Client: Which surface of the target does the binder cover?

Consultant: A stretch of helices and the neighbouring strands on a NIPSNAP domain-containing protein from a Thorarchaeota archaeon. All structures and binding outcomes here are computed from models of the complex, not measured.

Client: The target sequence is MALIMMYKTQIKPDKLEEMDELRGAFMDIYEKHDVDVIGHWRESKTPHISYYMARYDDEDDYTKTVLKLHEDHQYRELTARLNEIRTDFEATRLTPV

The starting binder, a 92-residue minibinder, is LYEELEELLEEYGVPAEEVSGNEMISVLLEIMEEADDKEMLIRAARLMVFVFQHYGIPFPSSFDVDEVAVSDDLTEDKLRKLFLQFLDFSGQ

Round one mutates the binder from N to Q at position 22 and L to M at position 87. In helix 2, N22 touches target A80 and hydrogen-bonds to N83; in helix 4, L87 rests on target Y62, T63, V66 and L67. Does the variant bind more tightly?

Consultant: No, it is predicted to bind about as tightly, so the start remains the running best. Q22 lies along target R76, T79 and A80, without the hydrogen bond. M87 covers much the same patch as leucine, probably because it is also flexible and nonpolar.

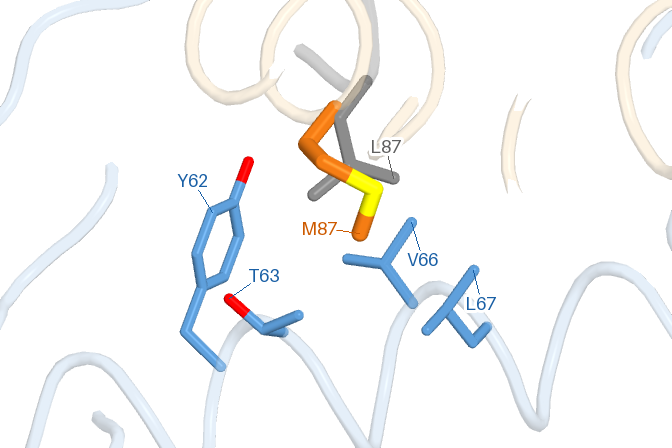
L to M at position 87 beside target Y62, T63, V66 and L67, with the old side chain gray, the new one orange and the target blue. Here and below, any dashes link polar atoms that lie close in one sampled model; the text counts only contacts that most of the models share.

Client: Next are E to I at position 33, which touches target L67, and G to F at position 91, whose backbone hydrogen-bonds to target Y75. Would binding be unaffected?

Consultant: No, predicted binding drops, and the complex has no reliable model. A phenyl ring may crowd the binder's tail, though either mutation could be responsible.

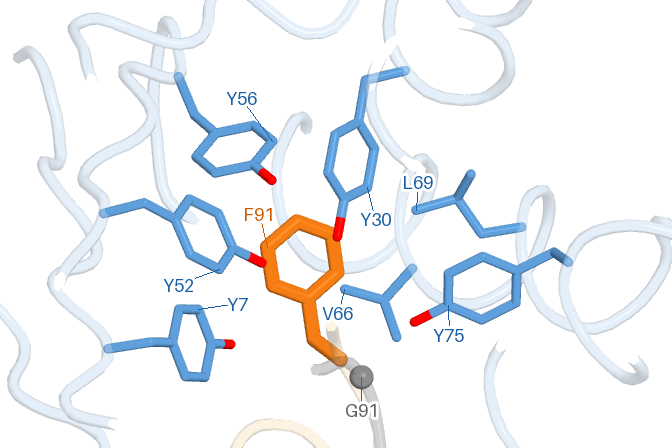
G to F at position 91, with target Y7, Y30, Y52, V66 and Y75.

Client: Take P to R at position 58 and F to K at position 89. Binder P58 touches target T87; binder F89 meets the target's own F89 and makes a backbone hydrogen bond to its R86. Is this the better binder?

Consultant: No, it is predicted worse, and its placement is uncertain. Losing an aromatic contact and adding positive charges near target R86 could both hurt.

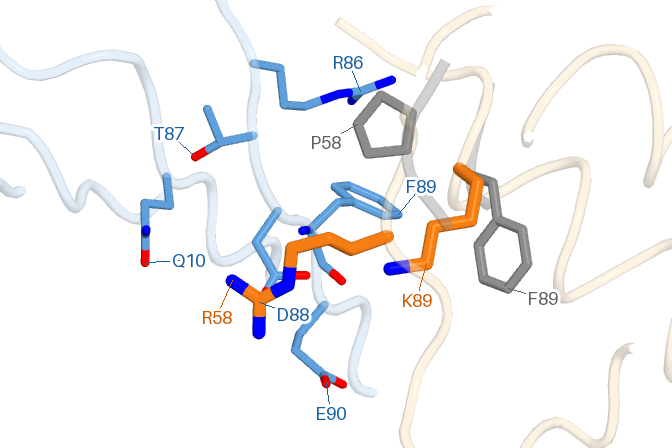
P to R at position 58 and F to K at position 89, laid onto the earlier pose near target R86, T87 and F89.

Client: This round has Y to R at position 12 and F to L at position 86, neither in steady contact, plus N to Q at position 22 and G to A at position 91, which bond to target N83 and Y75 respectively. Is complex formation favoured or disfavoured?

Consultant: Neither, by prediction, so the start stays. Q22 again spans target R76, T79 and A80, while A91 touches target Y7 and V66. There seems to be room for a methyl group there.

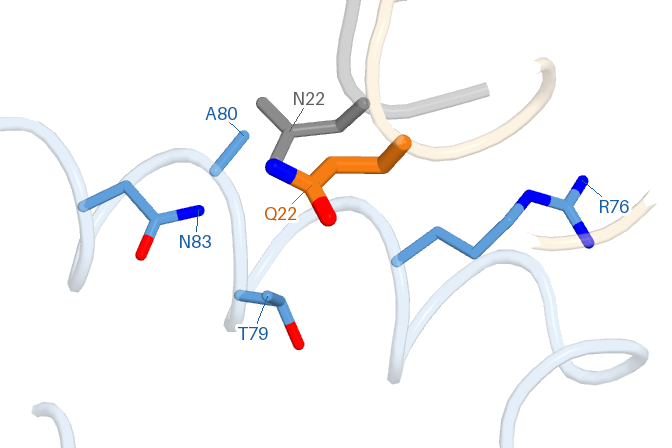
N to Q at position 22, with target R76, T79, A80 and N83.

Client: Now E to Q at position 33, P to T at position 60, L to E at position 84 and L to Q at position 87. The old residues respectively touch target L67, touch target F89, graze target T63 and R93, and cover the target's V66 patch. Is binding tighter?

Consultant: No, it is predicted weaker, with no dependable arrangement. I suspect polar glutamine on the largely nonpolar patch, but nothing isolates it.

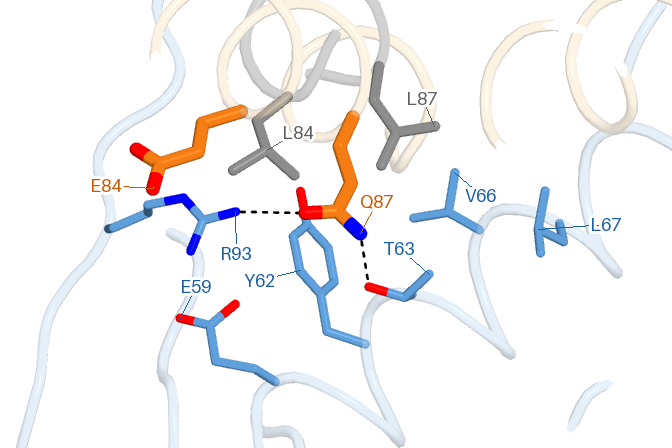
L to Q at position 87 and L to E at position 84, with target E59, T63, V66, L67 and R93.

Client: What about F to Y at position 59, a loop residue grazing target D88, and L to Q at position 84, grazing target T63 and R93? Is binding unchanged?

Consultant: No, predicted binding rises, and this becomes the running best. Q84 settles against target R93, Y59 remains marginal, and binder S61 gains a hydrogen bond to target D88. An amide plausibly suits this charged edge better than leucine, though the two mutations share the credit.

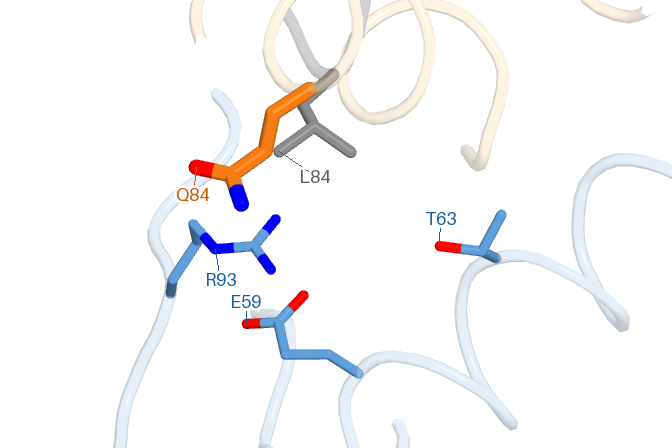
L to Q at position 84, with target E59, T63 and R93.

Client: On that design, take P to A at position 60, against target F89, and F to H at position 83, against target T63. Is it better?

Consultant: No, it is predicted far worse, with no convincing pose. Alanine may loosen the loop, or histidine may weaken nonpolar packing around helix 4.

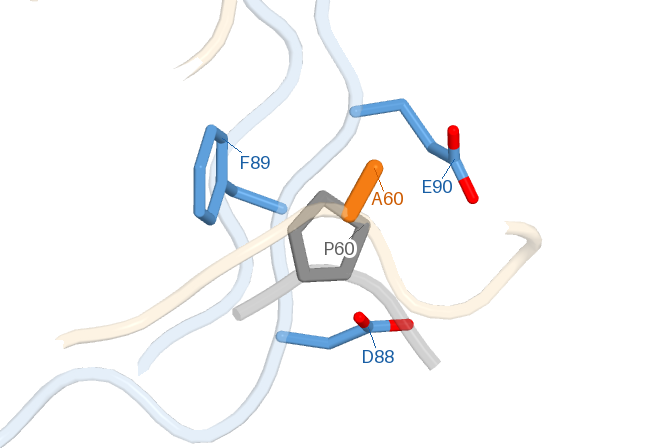
P to A at position 60, with target D88, F89 and E90.

Client: Next come E to Q at position 30, E to A at position 33, D to E at position 36 and P to S at position 60. Binder E30 sits near target E71, E33 touches target L67, D36 has no steady contact, and P60 touches target F89. Favoured or disfavoured?

Consultant: Favoured in the prediction, so these join the running best. S60 bonds backbone to backbone with target F89 and hydrogen-bonds to target E90; unlike proline, serine offers a backbone NH and a hydroxyl. Q30 likely relieves charge repulsion, and A33 still reaches target L67. Their separate contributions are unknown.

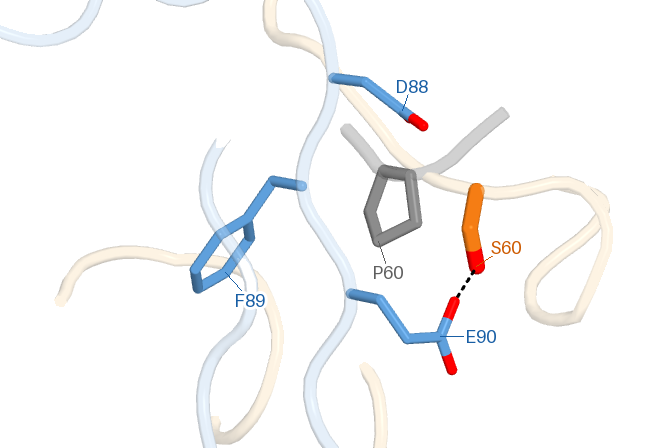
P to S at position 60, with target D88, F89 and E90.

Client: Then N to M at position 22, which touches target T79 and A80 and bonds to N83, with H to R at position 54, which has no steady contact. Does it bind more tightly?

Consultant: Yes, the prediction is tighter, and both are carried forward. M22 lies against all three target residues without the hydrogen bond, and binder Q92 gains one to target T9. Longer reach may help, although R54, still without a partner, could act indirectly.

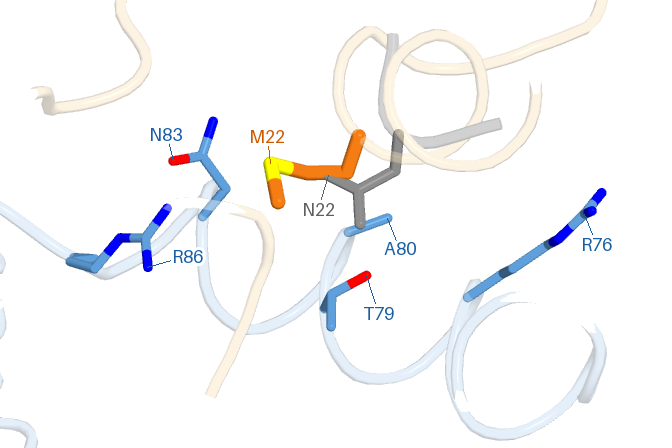
N to M at position 22, with target R76, T79, A80 and N83.

Client: Consider E to T at position 23, L to I at position 29, Y to E at position 55 and L to F at position 87. In order, the old residues graze target H73 and R76, touch target H70, graze target N83, and cover target T63, V66 and L67. Is binding unaffected?

Consultant: No, predicted binding falls sharply. I29 keeps target H70 and F87 adds target Y62, but binder F83 loses target L67 and E55 has no steady contact. The rigid ring may displace its neighbours, though the contacts leave the size of the loss unexplained.

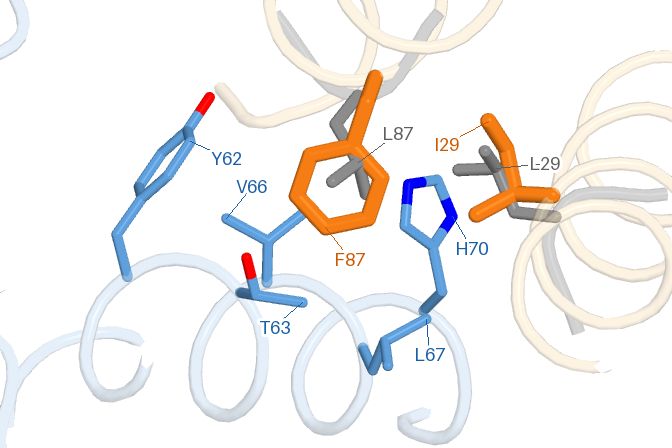
L to F at position 87 and L to I at position 29, with target Y62, T63, V66, L67 and H70.

Client: This round has M to G at position 22, Q to E at position 30, Q to R at position 84 and F to Y at position 89. Binder M22 covers target T79, A80 and N83; Q30 bonds to target L67's backbone; Q84 bonds to target E59 and touches R93; binder F89 lies on target F89, E90 and A91. Is it better?

Consultant: No, it is predicted much worse. Y89 keeps its contacts, but G22 gives up its packing, E30 sits near target E71, and R84 near target R93. Lost packing and like-charge repulsion probably add up.

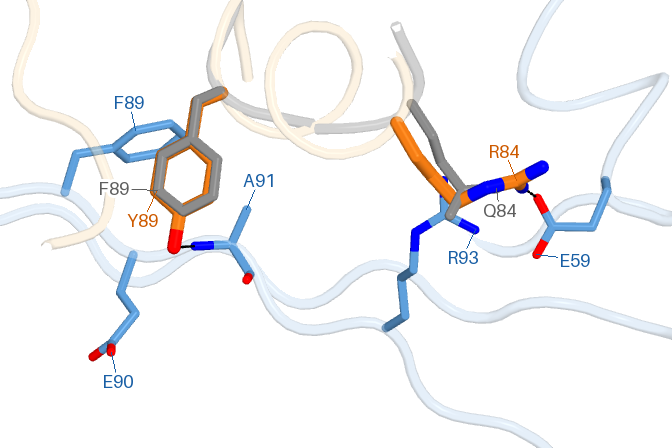
F to Y at position 89 and Q to R at position 84, with target E59, F89, E90, A91 and R93.

Client: What of E to K at position 18, with no steady contact, and F to S at position 89, on target F89, E90 and A91? Favoured or disfavoured?

Consultant: Disfavoured, in the model. K18 finds no partner, S89 only brushes target F89, and binder Q92 loses its bonds to target T9 and Y75. The ring likely helps hold the tail in place.

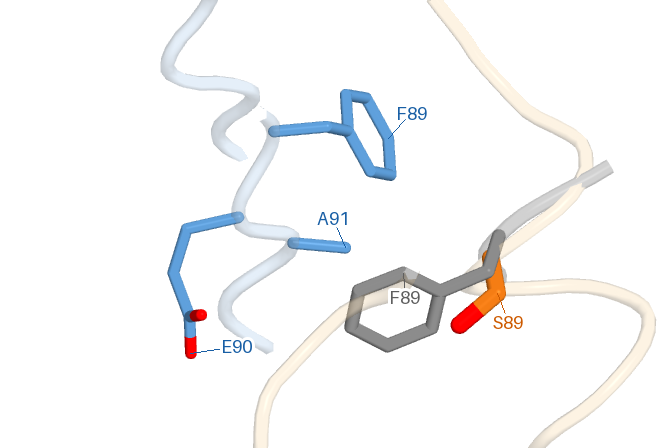
F to S at position 89, with target F89, E90 and A91.

Client: Now S to L at position 20, Y to W at position 55, L to I at position 87 and S to G at position 90. Binder S20 and Y55 graze target A80 and N83 respectively, L87 covers the target's V66 patch, and S90 hydrogen-bonds to target H70. Is binding tighter?

Consultant: No, it is predicted far weaker. L20 and W55 make no steady contact, I87 stays on the patch, and G90 bonds to target H70 and Y75 through its backbone. The contacts hardly explain it; isoleucine and glycine might destabilise the end of helix 4.

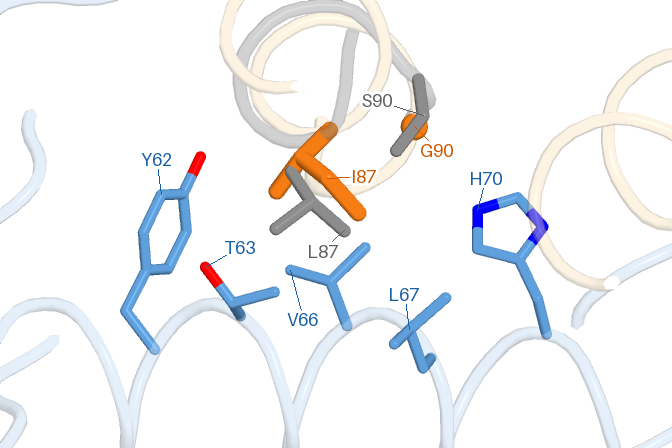
L to I at position 87 and S to G at position 90, with target T63, V66, L67 and H70.

Client: Take L to A at position 87, on that same patch, and D to P at position 88, which touches target M5, bonds to Y62 and forms a salt bridge with R93. Would binding be unaffected?

Consultant: No, a large drop is predicted, and no trustworthy pose emerges. Alanine probably leaves the patch uncovered, while proline removes the charge and may distort the helix.

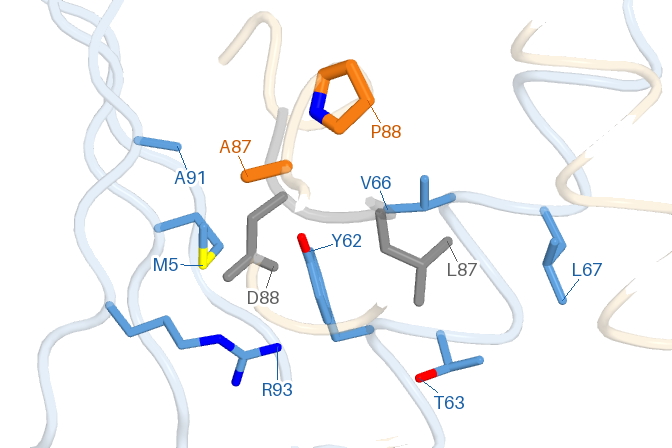
D to P at position 88 and L to A at position 87, laid onto the earlier pose near target Y62, V66, L67 and R93.

Client: Next are I to R at position 57, grazing target N83 and R86, and P to K at position 58, touching target R86, D88 and F89. Is this better?

Consultant: No, it is predicted comparable, and the running best stays. K58 loses steady contact, but R57 reaches target F89 and binder S61 bonds to target E90. The loop seems able to trade contacts.

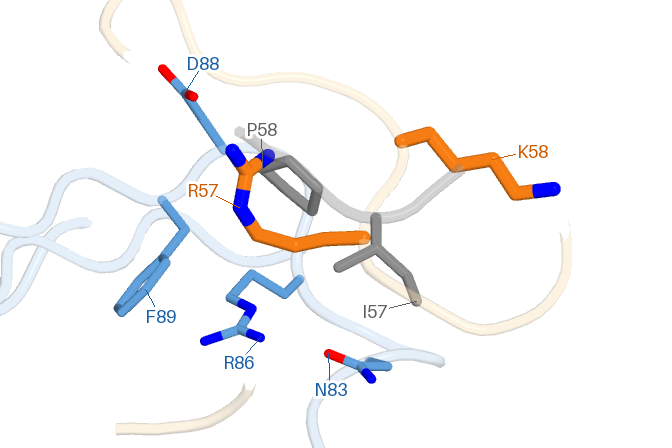
I to R at position 57 and P to K at position 58, with target N83, R86, D88 and F89.

Client: Then A to Q at position 33, Q to N at position 84, D to N at position 88 and G to D at position 91. Binder A33 touches target L67, Q84 bonds to target E59, D88 pairs with target R93, and G91 grazes target Y75, T79, R86 and F89. Favoured or disfavoured?

Consultant: Strongly disfavoured by prediction, with the binder's location left unclear. N88 cannot form the salt bridge, and D91 may force a charge into tight surroundings; neither is tested alone.

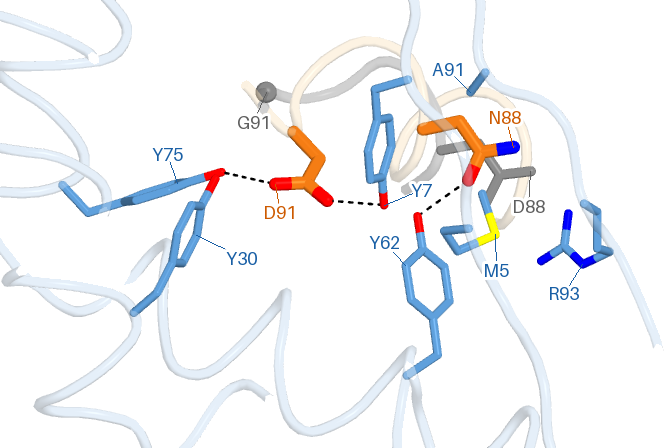
D to N at position 88 and G to D at position 91, with target Y7, Y62, Y75 and R93.

Client: How about M to Q at position 22, on target T79, A80 and N83, with E to K at position 39, which has no steady contact? Does it bind more tightly?

Consultant: Yes, it is predicted tighter and becomes the running best. Q22 touches target R76, T79 and A80 and hydrogen-bonds to N83, while binder S60 and S62 gain bonds to target E90. Glutamine may combine reach with polarity, but it brought no gain in earlier combinations, so the surrounding mutations or the noncontacting K39 may matter.

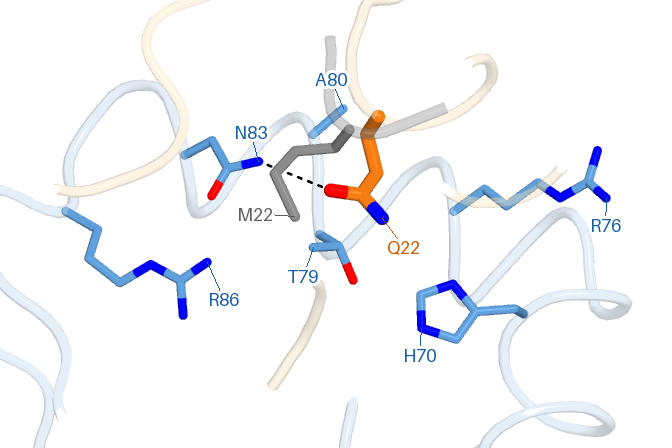
M to Q at position 22, with target R76, T79, A80 and N83.

Client: Now A to R at position 33, against target L67, and G to S at position 91, whose backbone bonds to target R86. Is binding unchanged?

Consultant: No, predicted binding drops a long way. R33 still touches target L67 and S91 meets target Y7, but binder S60 and S62 lose bonds to target F89 and E90 respectively. Serine may shift the tail, although alanine seemed tolerated there and arginine could also be responsible.

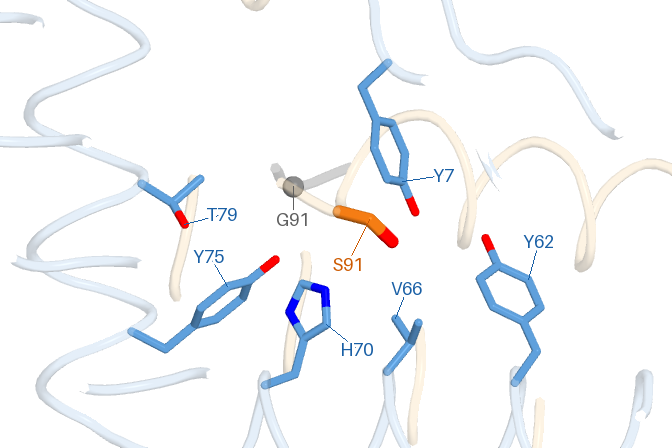
G to S at position 91, with target Y7, V66, H70 and Y75.

Client: Which design is best overall?

Consultant: The one from round seventeen, with a confidently modelled interface and far better predicted binding than the start: LYEELEELLEEYGVPAEEVSGQEMISVLLQIMAEAEDKKMLIRAARLMVFVFQRYGIPYSSSFDVDEVAVSDDLTEDKLRKLFQQFLDFSGQ

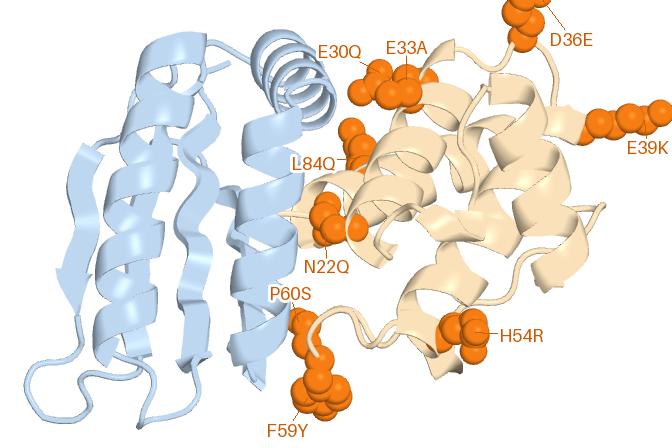
The final complex, with the target pale blue, the binder pale orange and side chains that differ from the start as orange spheres.

Client: What does this target want from a binder?

Consultant: The predictions favour leucine at binder position 87 on target T63, V66 and L67, with methionine apparently tolerated. Beside it they favour aspartate at 88 for target Y62 and R93, phenylalanine at 89 on target F89, serine at 90 for target H70, and glycine at 91. The tail's Q92 stays against target F26, Y52 and L82, bonding to T9.

On helix 2, they favour glutamine at 22 for target N83, S26 and L29 against target H70, neutral glutamine at 30 and alanine at 33. Loop serines at 60 to 62 supply hydrogen bonds to target E90.

They argue against like charges near target E71 or R93, losing the acid at 88 or the ring at 89, and bulky or polar residues at 91. Since mutations always come in groups, each preference remains an inference.